# Substitutions in a nanobody against a MarR family regulator

Target, a MarR family winged helix-turn-helix transcriptional regulator from uncultured Megasphaera sp.: MDHLQAGHFFGIINRRSQAFITWACQAWNLSYSEYITLMALYQNDGCSQNDLCASLQSDKAMTARNVKLLEEKGFVRREQSGADKRFKYLSLTDQALAVQGKLESILKSWTDCVSRGIDEATLAKALSIMQLVADNAVHSDFALVWPEGREQHEK

Starting nanobody, numbered sequentially rather than by an antibody scheme: QVQLQESGGGLVMTGGSLRLSCAVSGRTIDGYAMAWFRQAPGKEREFVSGMFPSGDTTYSADSVKDRFTISRDKTKNTVYLQMNSLKPEDTAVYYCAAEFLFLNKRNPKPEDFDYWGQGTQVTVSS

Modelled complex:
């Protein structure tokens, strides 16, 4: 595998996806990060903030900031469990549910664009391969990947 | 490469209890949504109980929500299904499943899950 080419392709896809979503979501005053967070909540309604953080593979501070912004913008509400006041879960507001279809269509339009000219069977294989790559990245131990880096961080 | 292995199935009388285990190898269970499905003879595989990636939130199908509880032990990298007040209609092969990073709480479908165990038989006799 050409290591430079692979990193280049991942970078292009990420930057172009972020640019498109940022552009498309201006109508709802959503940043890219807020959009991604809200999309995860459409799939995980009723989860805790920790659940959301794990699902997104984001750090806790960034997740908390995005949830707070979504709450302030009226998309998300924090609710307490009736039995455990320490436990809070995230629910989608009527505003969020009302725009769900439109926001999801933004992502669909982008994926249709970048997948153009590729048949469904090939796309399904590509998606499963990308999932395996993402799983390897999520479960990586940086110190085993680049042992020289361990010395840099022990200072 | 996540591998799932169920155990703890068997024959039990109506009203009895059973605890299923799902040992996970290859990866830690962190970051996976975990679920139990079951398949009775002649029926489609159906959702039983699920756990969000952090383990904070669980949910179950209406037919079992007062009787079945999903849990996990991170130190053993194992997921459990505690089944109480068992009924003959709970007779099925039970499957552990894992979905990378997401769980569709509203309508979990078998095709949404990345990894599956081979199943363990649970038989509830009258």
């Amino acid at each position: 595998m050409d290591h430079l080419q692979a990193g280049h392709f991942f970078g292009i896809i990420n930057r172009r996806s972020q640019a498109f979503i940022t552009w498309a979501c201006q109508a709802w005053n959503l940043s890219y990060s807020e959009y991604i967070t809200l999309m995860a909540l459409y799939q995980n309604d009723g989860c805790s903030q920790n659940d959301l953080c794990a699902s997104l593979q984001s750090d806790k501070a960034m997740t908390a900031r995005n949830v707070k912004l979504l709450e302030e913008k009226g998309f998300v509400r924090r609710e307490q469990s009736g039995a455990d006041k320490r436990f809070k879960y995230l629910s989608l507001t009527d505003q969020a549910l009302a725009v769900q279809g439109k926001l999801e269509s933004i992502l669909k339009s982008w994926t249709d664009c970048v997948s153009r000219g590729i048949d469904e069977a090939t796309l399904a294989k590509a998606l499963s391969i990308m999932q395996l790559v993402a799983d390897n990245a999520v479960h990586s131990d940086f110190a085993l990947v680049w042992p020289e880096g361990r010395e840099q961080h022990e200072k | 490469q996540v591998q799932l292995q169920e155990s703890g199935g068997g024959l039990v009388m109506t009203g009895g209890s059973l605890r299923l285990s799902c040992a996970v190898s290859g990866r830690t269970i962190d970051g996976y949504a975990m679920a139990w499905f079951r398949q009775a003879p002649g029926k489609e595989r159906e959702f039983v109980s699920g756990m969000f990636p952090s383990g904070d939130t669980t949910y179950s199908a209406d037919s079992v929500k007062d009787r079945f509880t999903i849990s996990r032990d991170k130190t053993k990298n194992t997921v459990y299904l505690q089944m109480n007040s068992l009924k003959p209609e709970d007779t099925a092969v039970y499957y552990c499943a894992a979905e990378f990073l997401f769980l569709n709480k509203r309508n979990p479908k078998p095709e949404d899950f990345d990894y599956w165990g081979q199943g363990t038989q649970v038989t509830v006799s009258s």

The site has two patches. The binder's CDR2 meets the loop and helix around target S48 and D51, CDR1 meets the helix bearing target D135 and H139, and CDR3 spans both. All structures and binding outcomes here are computed, not measured.

## 1. D56E/F100G

In CDR2, D56 hydrogen-bonds to target S48 and N50; in CDR3, F100 packs against target A134, D135 and V138. D56E/F100G likely gives a poorer binder than the start. No reliable pose emerges. Glycine removes the ring's packing, a plausible cause, although the pair is not separated.

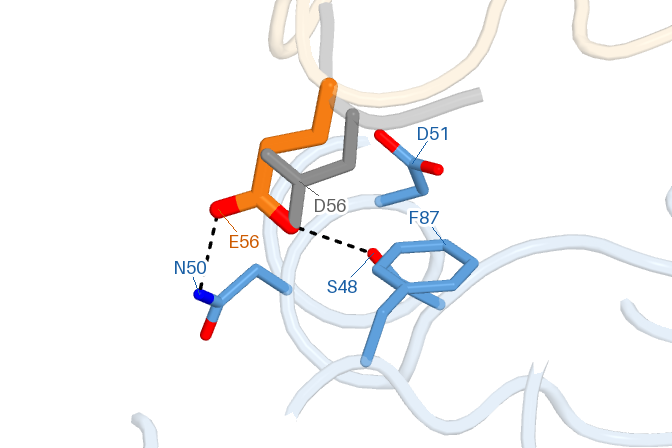
D56E near target S48, N50, D51 and F87, with the old side chain gray, the new one orange and target residues blue. Throughout, dashed lines are the polar contacts of just the one model drawn; the text goes by what most predictions agree on, which may be fewer bonds.

## 2. D56L/F102Y

D56 makes its polar contacts, while F102 in CDR3 only grazes target Q43, N44 and S55. The predicted effect of D56L/F102Y is unfavorable. The placement is uncertain, perhaps because leucine's side chain cannot hydrogen-bond.

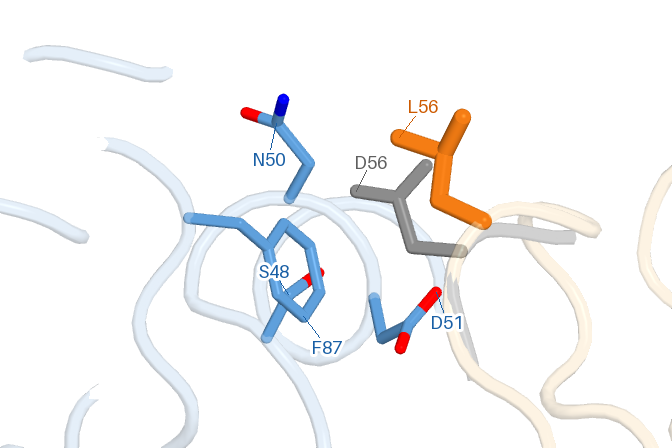
D56L near target S48, N50 and D51.

## 3. P53V/F102R

P53 in CDR2 brushes target D51 and A54, and F102 is similarly peripheral. According to the prediction, P53V/F102R binds about as well as the start, which is retained. V53 packs on target A54, binder L103 gains target A40, and R102 finds no stable partner. Neither original side chain appears essential.

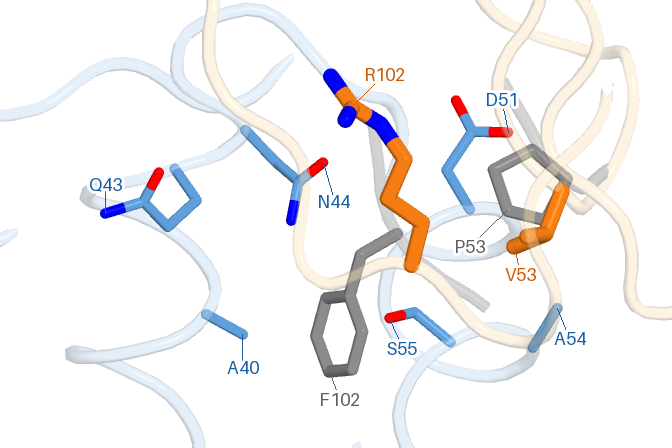
P53V/F102R near target Q43, N44, A54 and S55.

## 4. T57Y/Y115H

T57 in CDR2 hydrogen-bonds to target D51; Y115 in CDR3 lightly contacts target D135. Put simply, T57Y/Y115H is expected to make the binder stick far less tightly. No dependable pose results. A rigid ring may fit poorly at 57, but Y115H could also be responsible.

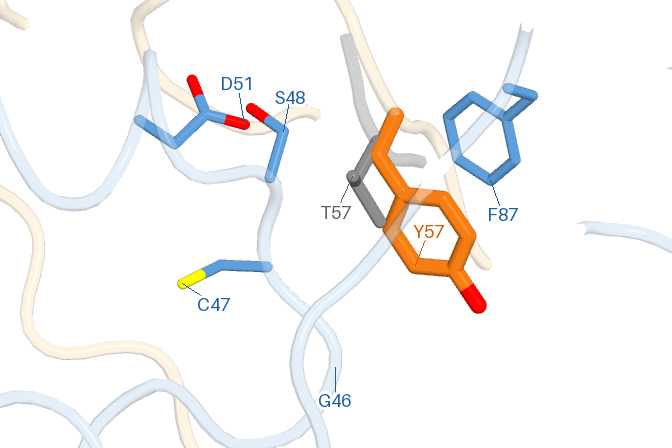
T57Y near target C47, S48, D51 and F87.

## 5. F102E

F102 lies at the edge of target Q43, N44 and S55. F102E likely yields a poorer binder. The model cannot place it confidently. Since the arginine variant is tolerated, negative charge near acidic target D45 and D51 may matter more than the lost ring.

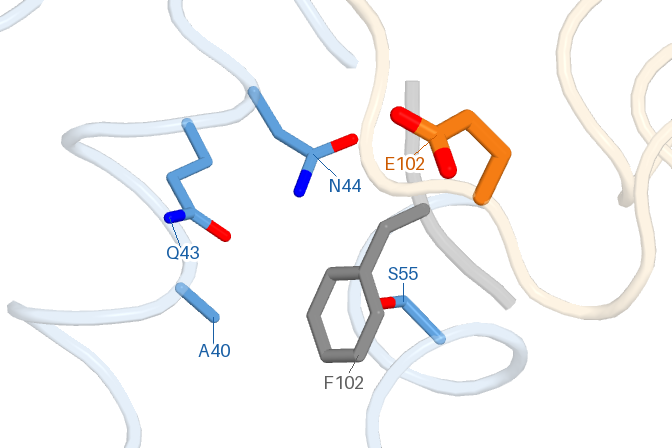
F102E near target Q43, N44 and S55.

## 6. F52H/S54R

In CDR2, F52 packs on target N44, C47 and D51, and S54 hydrogen-bonds to that same aspartate. F52H/S54R is predicted to be strongly unfavorable. The pose is unresolved. Histidine may pack less well, or arginine may crowd a close approach.

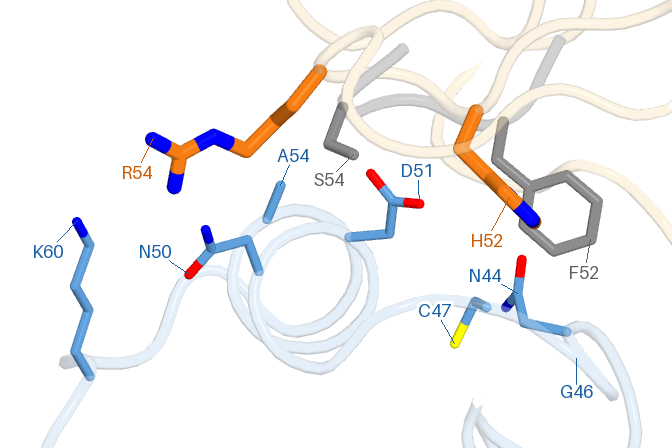
F52H/S54R near target N44, C47, N50 and D51.

## 7. P53D/F100A

P53 skims target D51 and A54, while F100 rests on the D135 helix. According to the prediction, P53D/F100A binds far worse than the start. No convincing complex forms. Charge repulsion from target D51 and loss of the ring are both plausible causes.

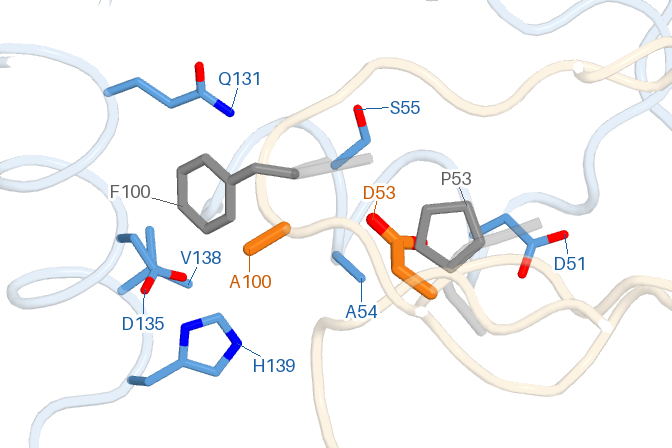
P53D/F100A near target D51, A54, D135 and V138.

## 8. S54G/D56E

S54 packs on target N50 and D51; D56 bonds to target S48 and N50 but sits near the like charge of D51. S54G/D56E is expected to tighten binding and becomes the best design so far.

E56 keeps both hydrogen bonds, and the binder backbone from 54 through 57 now bonds to target D51. Glycine may let the loop wrap this carboxylate while glutamate holds its own charge farther away. With glutamate accommodated here, F100G is the likelier liability in design 1.

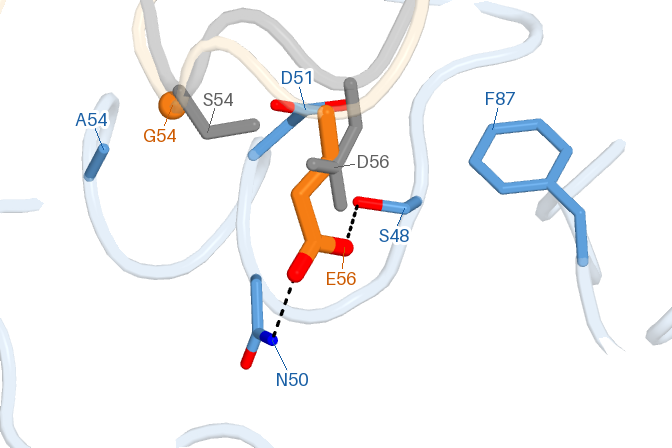
S54G/D56E near target S48, N50, D51 and F87.

## 9. G54S/L101G

G54 bonds to target D51 through its backbone; L101 in CDR3 packs on and backbone-bonds to target S55. G54S/L101G is likely a poorer binder than design 8. S54 regains packing on target N50 and D51, but G101 hardly reaches S55, and some CDR1 contacts disappear. Removing leucine may loosen CDR3, though the reversion could contribute.

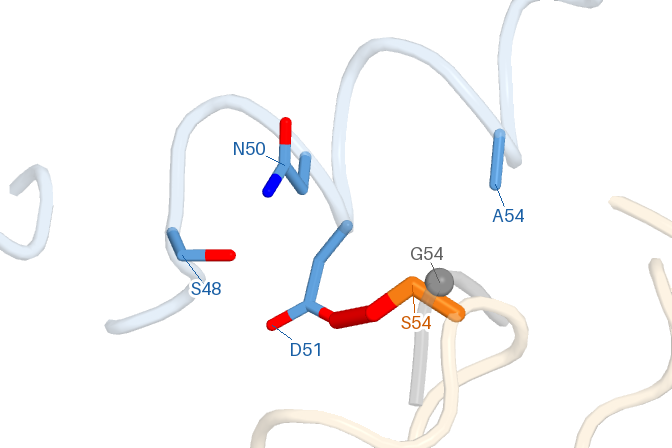
G54S near target N50, D51 and A54.

## 10. D114S

D114 in CDR3 now makes only marginal contact with target Q131. The computed effect of D114S is unfavorable. Serine has no lasting contact, and binder L101 and L103 lose backbone bonds to target S55 and N44. The aspartate may therefore support the loop's shape.

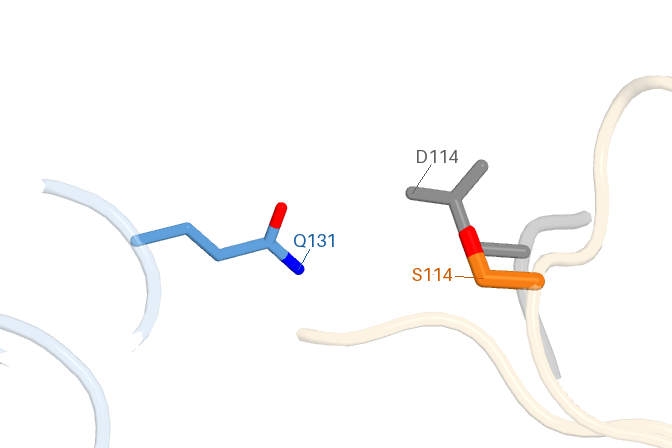
D114S near target Q131.

## 11. L103F

L103 in CDR3 hydrogen-bonds through its backbone to target N44. According to the prediction, L103F binds better than design 8, and it is carried forward. F103 keeps that bond and adds a backbone-to-backbone bond with target Q43. The ring shows no packing on the target, so its effect may be conformational.

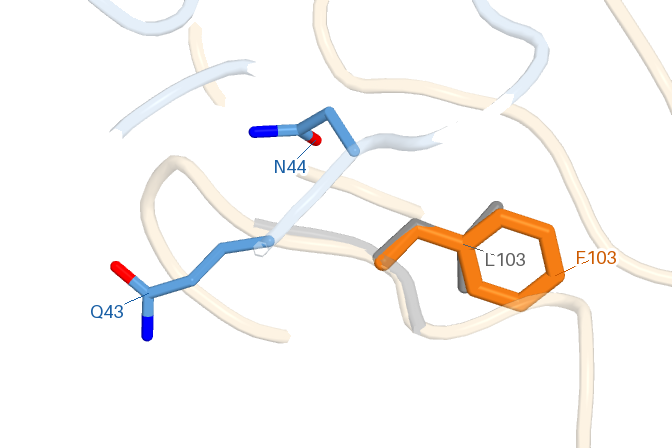
L103F near target Q43 and N44.

## 12. F100W

F100 now packs against target Q131, A134, D135 and V138. F100W is expected to leave binding about as tight as before and is not adopted. Tryptophan covers the same residues and binder L101 gains target Q57, but CDR1 loses contacts with target H139. The larger ring seems to fit at some cost to its neighbors.

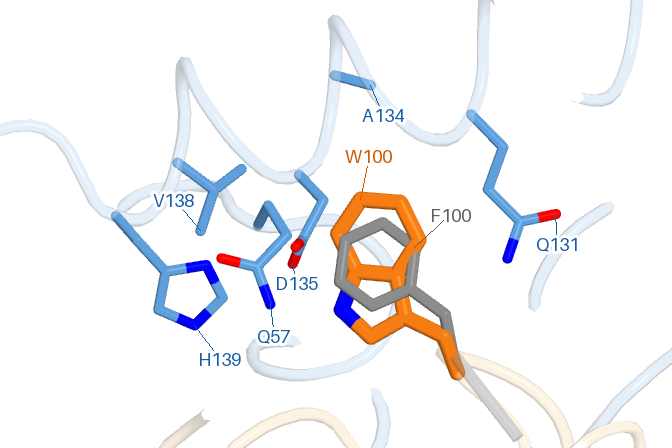
F100W near target Q131, A134, D135, V138 and H139.

## 13. T57K/K105R

T57 packs on target C47 and F87 and bonds to S48 and D51; K105 in CDR3 just reaches target D45 and G46. T57K/K105R is likely a better binder than design 11 and replaces it.

K57 gives up threonine's side-chain hydrogen bonds but extends its packing to target S48 and Y89. R105 forms a salt bridge and a hydrogen bond with target D45 and packs on G46. Lysine's flexible reach and arginine's broad charged group may both help.

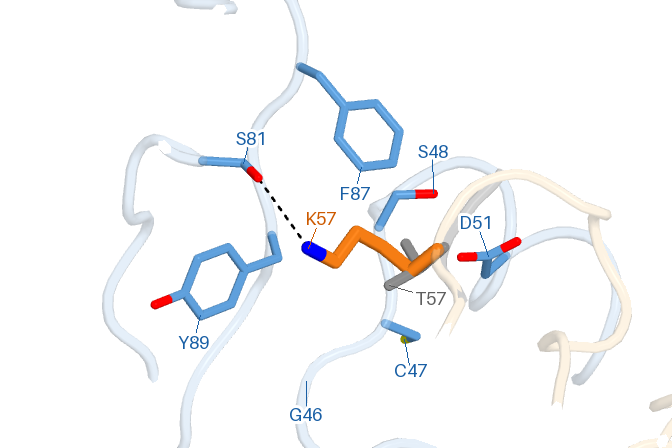
T57K near target C47, S48, F87 and Y89.

## 14. F100H

F100 still lies across target Q131, A134, D135 and V138. F100H is predicted to be strongly unfavorable relative to design 13. No trustworthy pose remains. Histidine is probably too small and polar for the surface that phenylalanine and tryptophan cover.

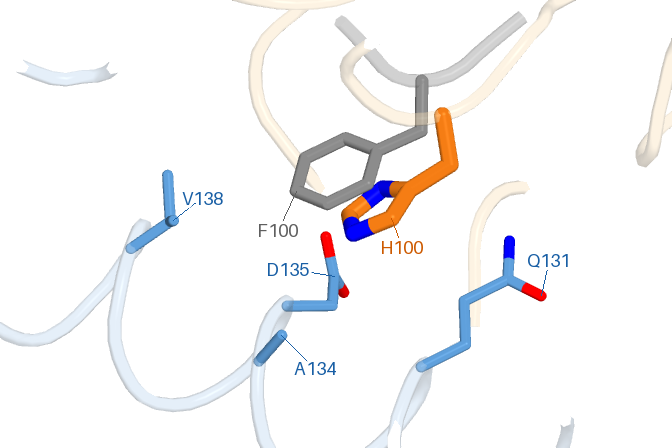
F100H near target Q131, A134, D135 and V138.

## 15. F100M/R105W

F100 contacts the target helix, and R105 pairs with target D45. According to the prediction, F100M/R105W binds far worse than design 13. Its position is undetermined. Methionine lacks a flat ring and tryptophan cannot form the salt bridge; either loss could account for this.

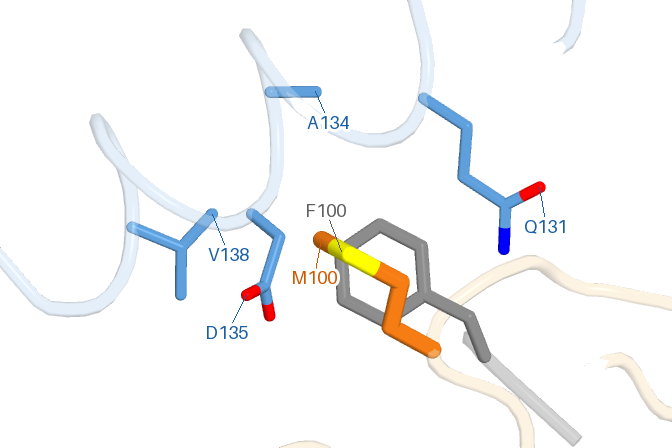
F100M near target A134, D135 and V138.

## 16. F100H/R106Q

Alongside the helix packing of F100, R106 in CDR3 forms its own salt bridge with target D45. F100H/R106Q is expected to make the binder stick far less tightly. The pose is again unreliable. F100H alone has a similar effect, so little can be inferred about R106Q.

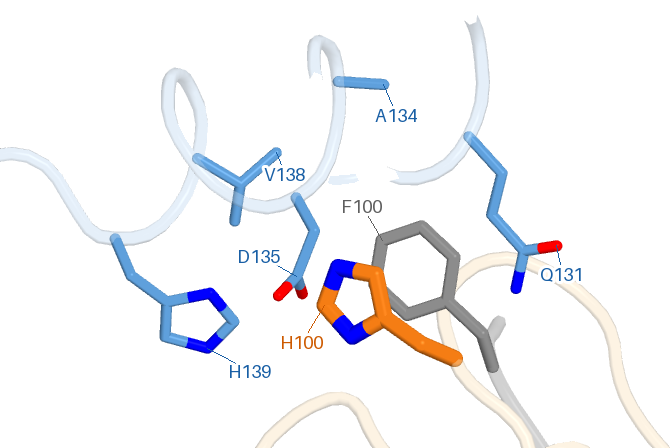
F100H near target D135, V138 and H139.

## 17. F100R

The F100 ring covers target A134 and V138 beside acidic D135. F100R is likely a far poorer binder than design 13. The model settles on no clear pose. Any attraction to target D135 apparently cannot replace nonpolar packing.

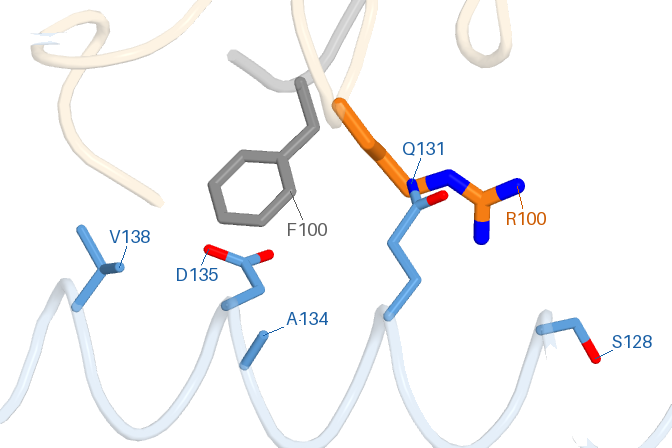
F100R, overlaid on the earlier design's pose, near target A134, D135 and V138.

## What the target favors

The best overall is design 13, carrying S54G/D56E/T57K/L103F/K105R. It has a confidently modelled interface and is predicted to bind far better than the start.

Final sequence: QVQLQESGGGLVMTGGSLRLSCAVSGRTIDGYAMAWFRQAPGKEREFVSGMFPGGEKTYSADSVKDRFTISRDKTKNTVYLQMNSLKPEDTAVYYCAAEFLFFNRRNPKPEDFDYWGQGTQVTVSS

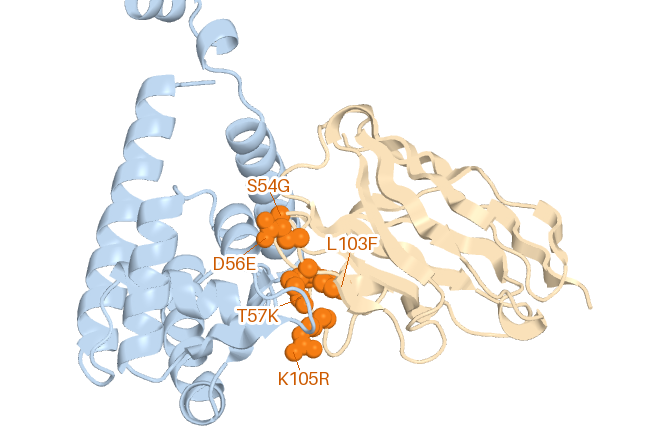
The final complex, with the target pale blue, the binder pale orange and side chains that differ from the start as orange spheres.

The predictions favor a large hydrophobic aromatic at binder position 100, against target A134 and V138. Nearby, binder R27 and Y32 engage target D135 and H139, although neither is varied here.

At the other patch, they favor a CDR2 backbone that wraps target D51, with F52 packing alongside, glycine at 54, glutamate at 56 bonding to target S48 and N50, and lysine at 57 against target F87 and Y89. In CDR3, arginines at 105 and 106 complement target D45, while L101, F103 and D114 appear to help seat the loop. Only F100, F103 and D114 among these are supported by single substitutions.

The predictions argue against small, polar or charged residues at 100, glutamate at 102 and serine at 114. Paired substitutions also suggest, less firmly, avoiding aspartate at 53, bulk at 54, leucine at 56 and a rigid ring at 57.